The target is the lipid A palmitoyltransferase PagP of Escherichia coli.

Target sequence: NADEWMTTFRENIAQTWQQPEHYDLYIPAITWHARFAYDKEKTDRYNERPWGGGFGLSRWDEKGNWHGLYAMAFKDSWNKWEPIAGYGWESTWRPLADENFHLGLGFTAGVTARDNWNYIPLPVLLPLASVGYGPVTFQMTYIPGTYNNGNVYFAWMRFQF

Starting binder sequence: SDEELEKELEFDLGIMQSQARLLYEHAEKNGGIGAELARQSYAATQVNIKEVEAALEEVRRRQ

Predicted starting complex, target first:
């Protein structure tokens, strides 16, 4: 029921905050795109130099599933910071004999101020999917739009320390 | 204004330099494909750093 679900949700957040196993560096895929597109002609196309980053605390629970608390921000094509902070969870599968390989599927619940015209935080609930090997994970979300401009796949690398 | 742009570029540069340092440390601590991915992210971050440094030099020259 909803009471039990909310209690579990709050306990997962609290445990990740109070007993993190790792900290993580988040590097948006925009940084990877700039590297792959680095040449004279493509560099002119990316004059805005979109980039960003984030930081988080994380743990892998007893079932091997991932829990993270994060804060990140990126600059969009209008050179404005778009911050987001929240909690992420993934059910994690390790289908190979090499248990370093991992796949994840889950969600993130957080708050952004991207369209904050009067300091009103906007709650978000977004899906998560990932593929990783050991301490390095490629993780992505889908950001549904309000009409034709918001249907975006956003991805990052997560480096676990 | 150029003063505001300078401050923004200095902030961006500081963050990028911190990211590069952490990526370097990650690659040093880890082996295999994880270290290689961290090195690739480091290289991409260094490209951004050079772009910001060039922009910052130009903004300071104009003042």
């Amino acid at each position: 029921n909803a009471d039990e679900w909310m209690t579990t949700f709050r306990e997962n957040i609290a445990q990740t905050w109070q007993q993190p196993e790792h900290y993580d560096l988040y590097i948006p895929a925009i940084t990877w795109h700039a590297r792959f597109a680095y040449d004279k002609e493509k560099t002119d196309r990316y004059n805005e130099r979109p980039w960003g980053g984030g930081f988080g605390l994380s743990r892998w629970d007893e079932k091997g599933n991932w829990h993270g608390l994060y804060a990140m921000a990126f600059k969009d094509s209008w050179n404005k910071w778009e911050p987001i902070a929240g909690y992420g969870w993934e059910s994690t599968w390790r289908p190979l004999a090499d248990e370093n390989f991992h796949l994840g599927l889950g969600f993130t619940a957080g708050v952004t101020a991207r369209d904050n015209w009067n300091y009103i935080p906007l709650p978000v609930l977004l899906p998560l999917a990932s593929v990783g090997y050991g301490p390095v994970t490629f993780q992505m979300t889908y950001i549904p739009g309000t009409y034709n401009n918001g249907n975006v796949y956003f991805a990052w690398m997560r480096f676990q320390f | 204004s150029d003063e505001e742009l300078e401050k923004e570029l200095e902030f961006d540069l500081g963050i990028m330099q911190s990211q590069a340092r952490l990526l370097y440390e990650h690659a040093e601590k880890n082996g295999g494909i994880g270290a290689e991915l961290a090195r690739q992210s480091y290289a991409a971050t260094q490209v951004n750093i050079k772009e910001v440094e060039a922009a910052l030099e130009e903004v300071r020259r104009r003042q």

All structures and outcomes below are computed, and none has been measured in the laboratory.

Step 1 makes E25I+H26S in the binder's first helix. E25 only grazes target F161, whereas H26 rests against target P135, F159 and F161 and hydrogen bonds to the backbone of Q160. Predicted affinity decreases, and the starting design remains the reference. I25 and S26 each touch just F161, the binder shifts, and several contacts elsewhere disappear. Loss of the histidine ring is a likely cause, although neither mutation is tested alone.

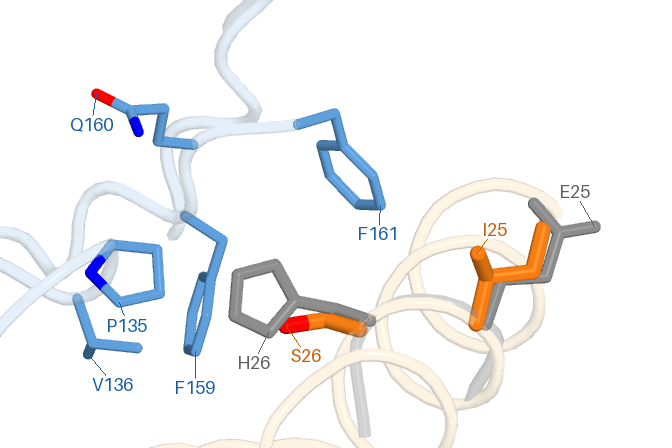
E25I+H26S beside target P135, F159, Q160 and F161, with old side chains in gray, new ones in orange and target residues in blue. In every panel, a dashed line is a polar contact in that particular model; the text goes by what most predictions agree on, which may be fewer bonds.

Step 2 makes N48V in the second helix, where the asparagine lightly brushes target T31 and W51. The variant ranks far lower and cannot be placed reliably on the target. Valine lacks the polar amide and branches close to the backbone, but such faint original contacts do not explain so large an effect.

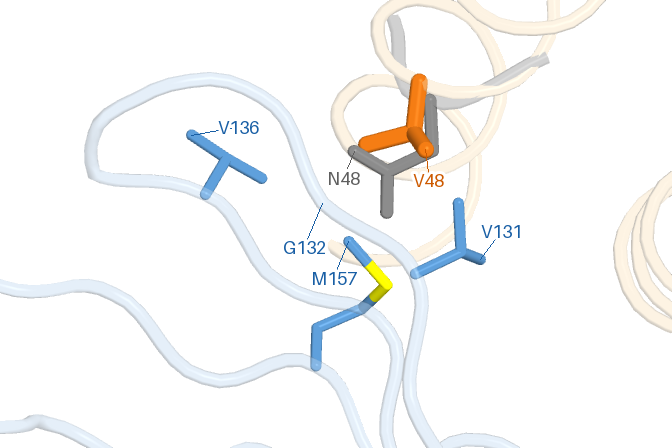
N48V, with the old binder laid onto the new pose, near target V131, G132, V136 and M157.

Step 3 combines N30Y+V52T+A54E. N30, in the loop between the binder's helices, touches target P135, while V52 and A54 in the second helix make no lasting contact. Predicted affinity increases, and this variant becomes the reference. Y30 reaches target P135, Q160 and F161 and hydrogen bonds to the Q160 backbone. T52 hydrogen bonds to target R49, and E54 has no steady partner. The added bonds may help, but the gain belongs to the three mutations as a set.

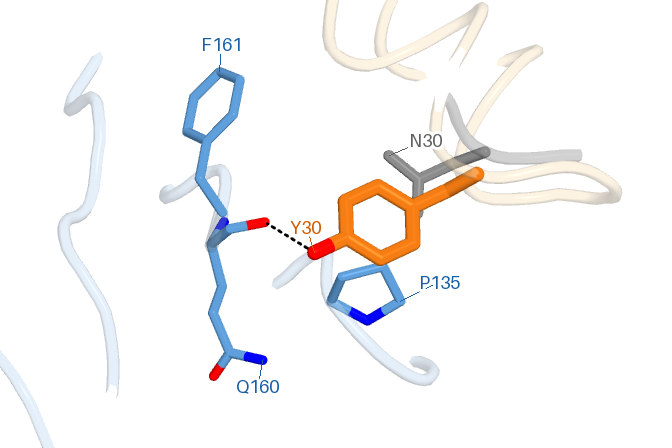
N30Y with target P135, Q160 and F161.

Step 4 introduces A44D at a second-helix alanine that lies against target W32. The mutation is predicted to be harmless, but brings no gain and is not kept. D44 has no steady contact, while binder L9 now meets target Y46, and binder F11 and I15 meet target W81. These contacts may offset the one lost.

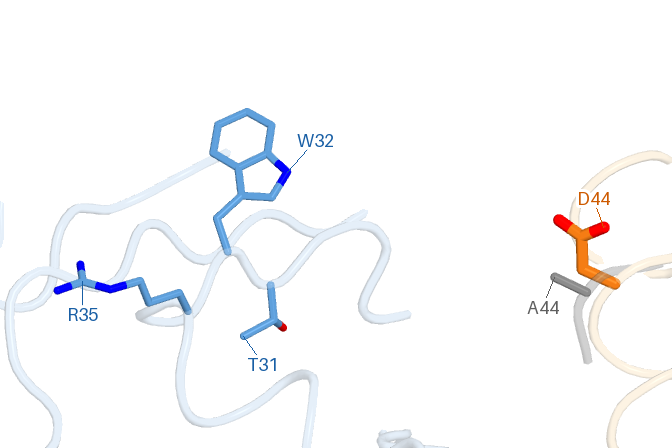
A44D with target T31, W32 and R35.

Step 5 makes the reversal Y30N, removing the ring that spans target P135, Q160 and F161. Predicted affinity is about the same, and the reference keeps Y30. N30 touches only P135, while binder L9 and D12 pick up target Y46. The tyrosine thus seems dispensable when T52 and E54 are present, despite its wider reach.

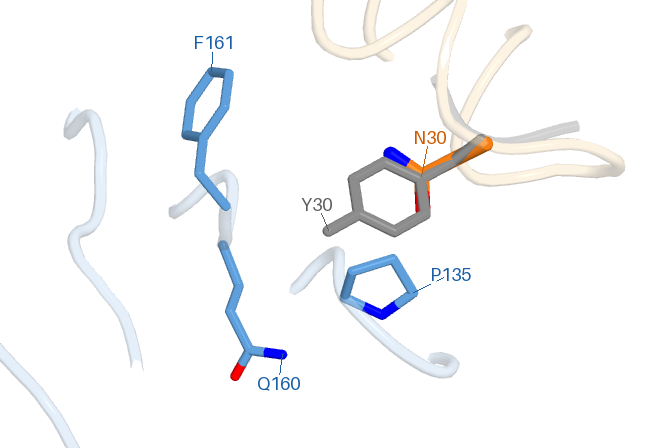
Y30N with target P135, Q160 and F161.

Step 6 alters the first helix with L5F+I15M+M16L. L5 touches target Y46, and both I15 and M16 lean on target W51. The variant ranks about level with the reference and is set aside. F5 adds target R45 to the Y46 contact, and M15 and L16 stay on W51. The broad tryptophan ring appears to accept more than one shape of sizeable hydrophobic side chain.

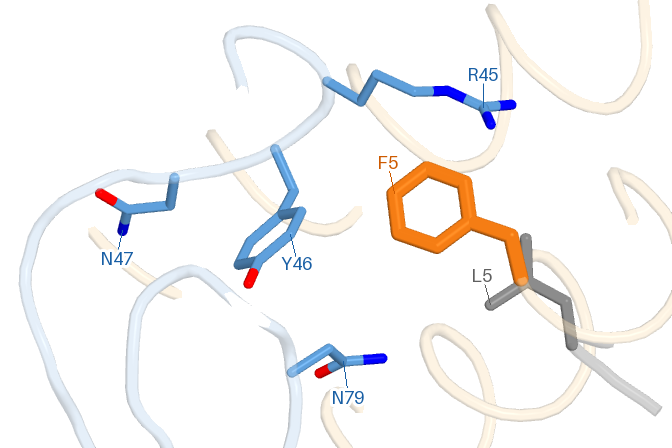
L5F with target R45, Y46, N47 and N79.

Step 7 makes D12V+L37V+R62V. In the first helix, D12 touches target W51 and forms a salt bridge with K75. In the second, L37 contacts target V136 and M157, and R62 skims target Y46. Predicted affinity hardly changes, so the reference stands. V12 meets target W81, V37 meets target V136 and F159, and V62 has no steady partner. A new salt bridge between binder D2 and target R45 may help compensate for the missing one.

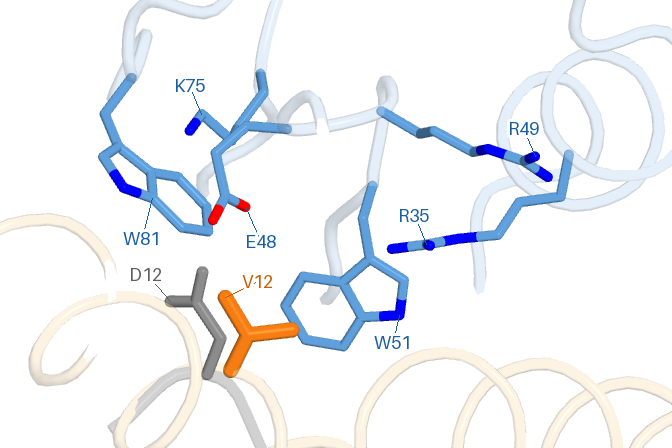
D12V with target W51, K75 and W81.

Step 8 combines M16V+L22V+S41Y. On the first helix, M16 contacts target W51 and L22 contacts target L25 and F161. On the second, S41 sits against target W32 and F159. The set is expected to reduce affinity sharply and is rejected. No reliable binding arrangement emerges. Tyrosine may be too bulky for the serine's place, or the shorter valines may weaken hydrophobic packing, but these effects cannot be separated here.

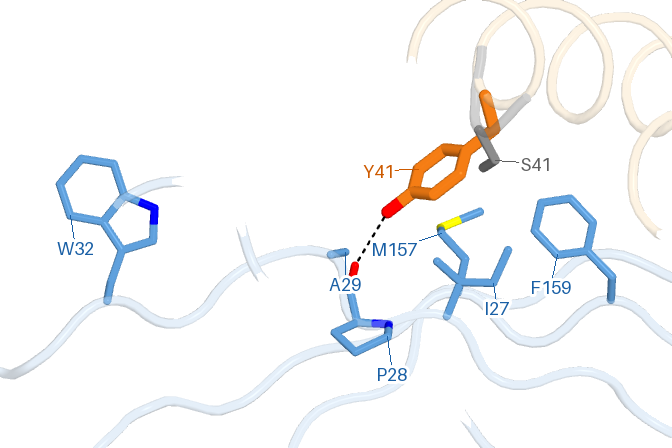
S41Y with target I27, W32, M157 and F159.

Step 9 makes T52Q, replacing the threonine that hydrogen bonds to target R49. The variant is about equal by the score, and T52 stays. Q52 finds no steady partner and binder Y30 loses its hydrogen bond, but the backbone of binder A44 now bonds to R49. The particular bond from position 52 therefore seems unnecessary.

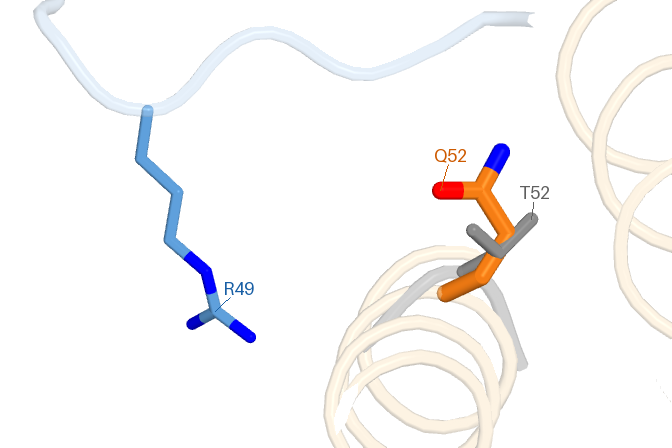
T52Q with target R49.

Step 10 makes L5V+Q19F in the first helix. L5 touches target Y46, while Q19 lies against target I27 and hydrogen bonds to the backbone of G52. The pair is predicted to be harmful and is dropped. V5 loses contact, and F19 spreads over target L25, I27, G52 and G53 without the hydrogen bond. Extra nonpolar contact may be a poor trade for satisfying a polar backbone group, though the loss at position 5 could also matter.

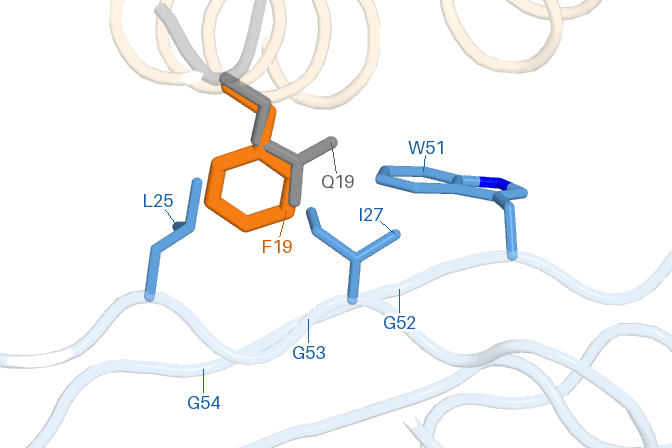
Q19F with target L25, I27, G52 and G53.

Step 11 tries L5M+Q19I+A44H. L5 contacts target Y46, Q19 engages target I27 and G52, and A44 touches target W32. The variant is probably inferior by the score, and the reference is unchanged. M5 has no steady contact, I19 turns to target W51, and H44 meets target T31. Like phenylalanine, isoleucine cannot replace the glutamine's hydrogen bond. That suggests a shared cause, but both variants also give up binder L5.

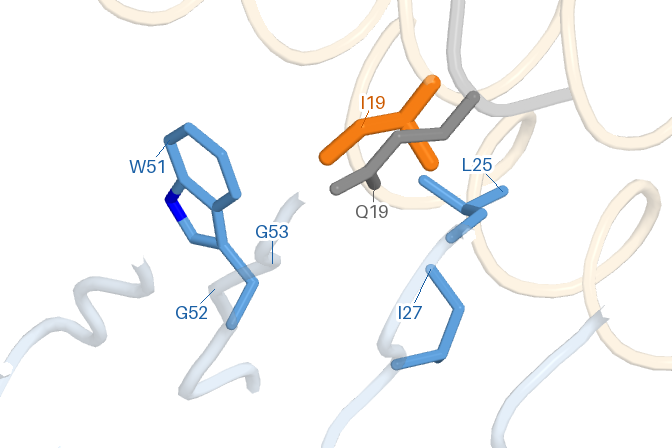
Q19I with target I27, W51 and G52.

Step 12 makes H26R+V47Y. H26 nestles among target P135, F159 and F161 and bonds to the Q160 backbone, while V47 in the second helix only grazes target R35. Predicted affinity decreases greatly, and the pair is discarded. The binder's placement is too uncertain to assign new contacts. A long, charged arginine may fit poorly where the compact ring sat, in keeping with step 1, although the bulk of binder Y47 could also be responsible.

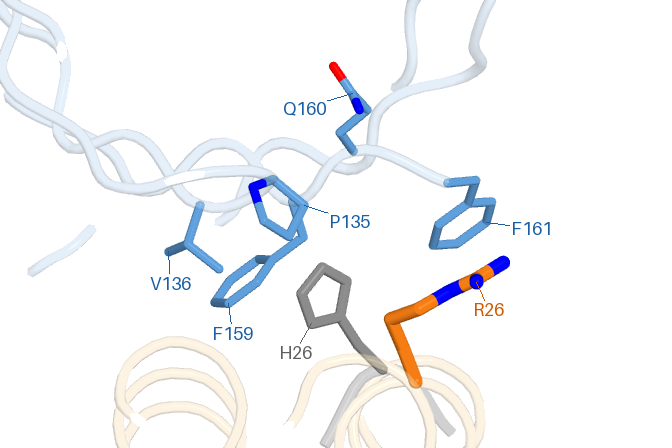
H26R with target P135, F159, Q160 and F161.

Step 13 pairs two earlier mutations as L37V+A44D. L37 rests on target V136 and M157, and A44 on target W32. The variant ranks slightly higher and becomes the reference. V37 keeps V136 and exchanges M157 for target F159. D44 retains W32 and forms a salt bridge with target R35 that was absent in step 4. Neither mutation brought a gain in its earlier setting, so the small benefit may depend on their combination.

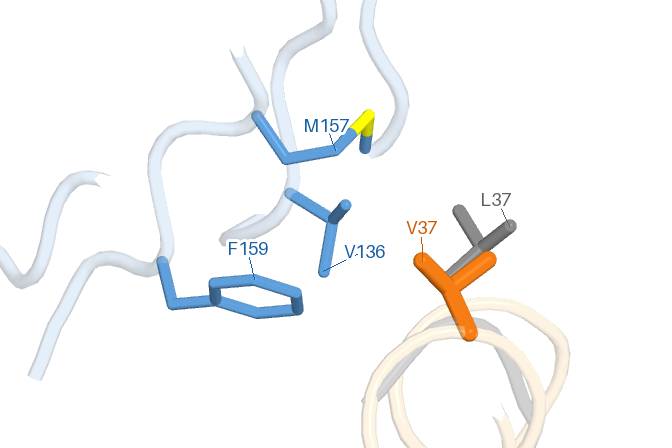
L37V with target V136, M157 and F159.

Step 14 makes G34A near the start of the second helix, where the glycine has only marginal contact with target V136. The mutation is expected to enhance affinity, and it is kept. A34 settles against target P135. Its methyl group plausibly fills a small gap beside the proline ring, and alanine also favors a helix more than glycine does. Because the mutation is made alone, the gain can be assigned to it.

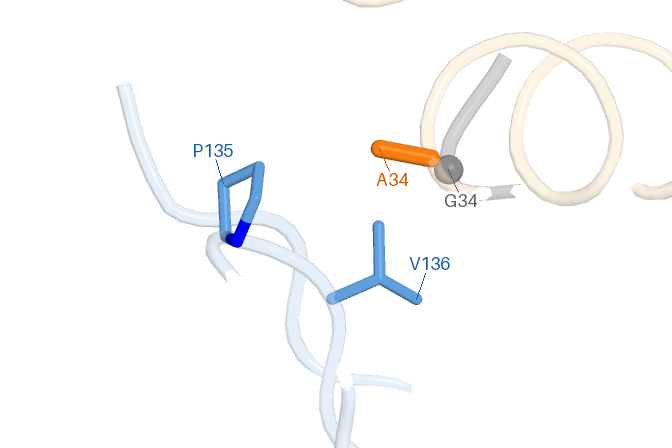
G34A with target P135 and V136.

The best design overall is this variant, which carries N30Y+G34A+L37V+A44D+V52T+A54E and ranks far higher than the start, with a confidently predicted interface.

Final binder sequence: SDEELEKELEFDLGIMQSQARLLYEHAEKYGGIAAEVARQSYADTQVNIKETEEALEEVRRRQ

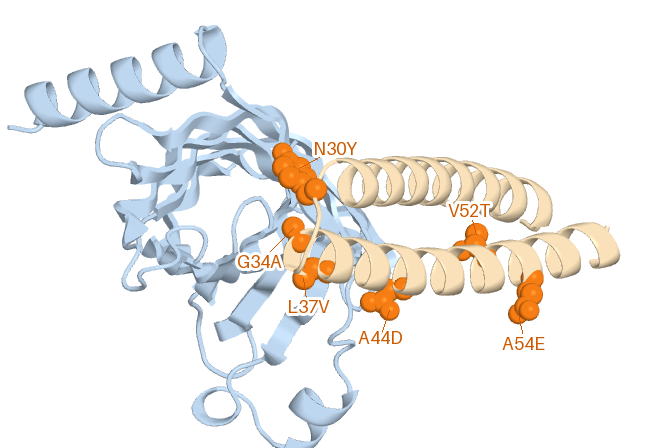
The whole final complex, with the target in pale blue, the binder in pale orange and side chains that differ from the start as orange spheres.

The predictions favor a binder that covers the hydrophobic strands of PagP and nearby loops while offering hydrogen bonds to their backbone. On the first helix, this means sizeable nonpolar residues at 15 and 16 against target W51, and leucines at 22 and 23 against target L25, F159 and F161. Binder Q19 and H26 combine packing with bonds to target G52 and Q160, respectively. Variants replacing either rank lower, or probably so, although always with other mutations present. Acidic residues at binder 8 and 12 pair with target K75, but the charge at 12 appears replaceable.

On the second helix, the predictions favor compact side chains: A34 against target P135, V37 against target V136 and F159, and A38 and S41 against F159. Alanine at 34 has the clearest individual support. Binder Y30 and T52 can each be exchanged with little predicted effect, and neither D44 nor T52 keeps a steady contact in the final model. The predictions argue against valine at binder 48 and, less directly, against nonpolar residues at 19, loss of the histidine at 26, and the combinations that put tyrosine at 41 or 47.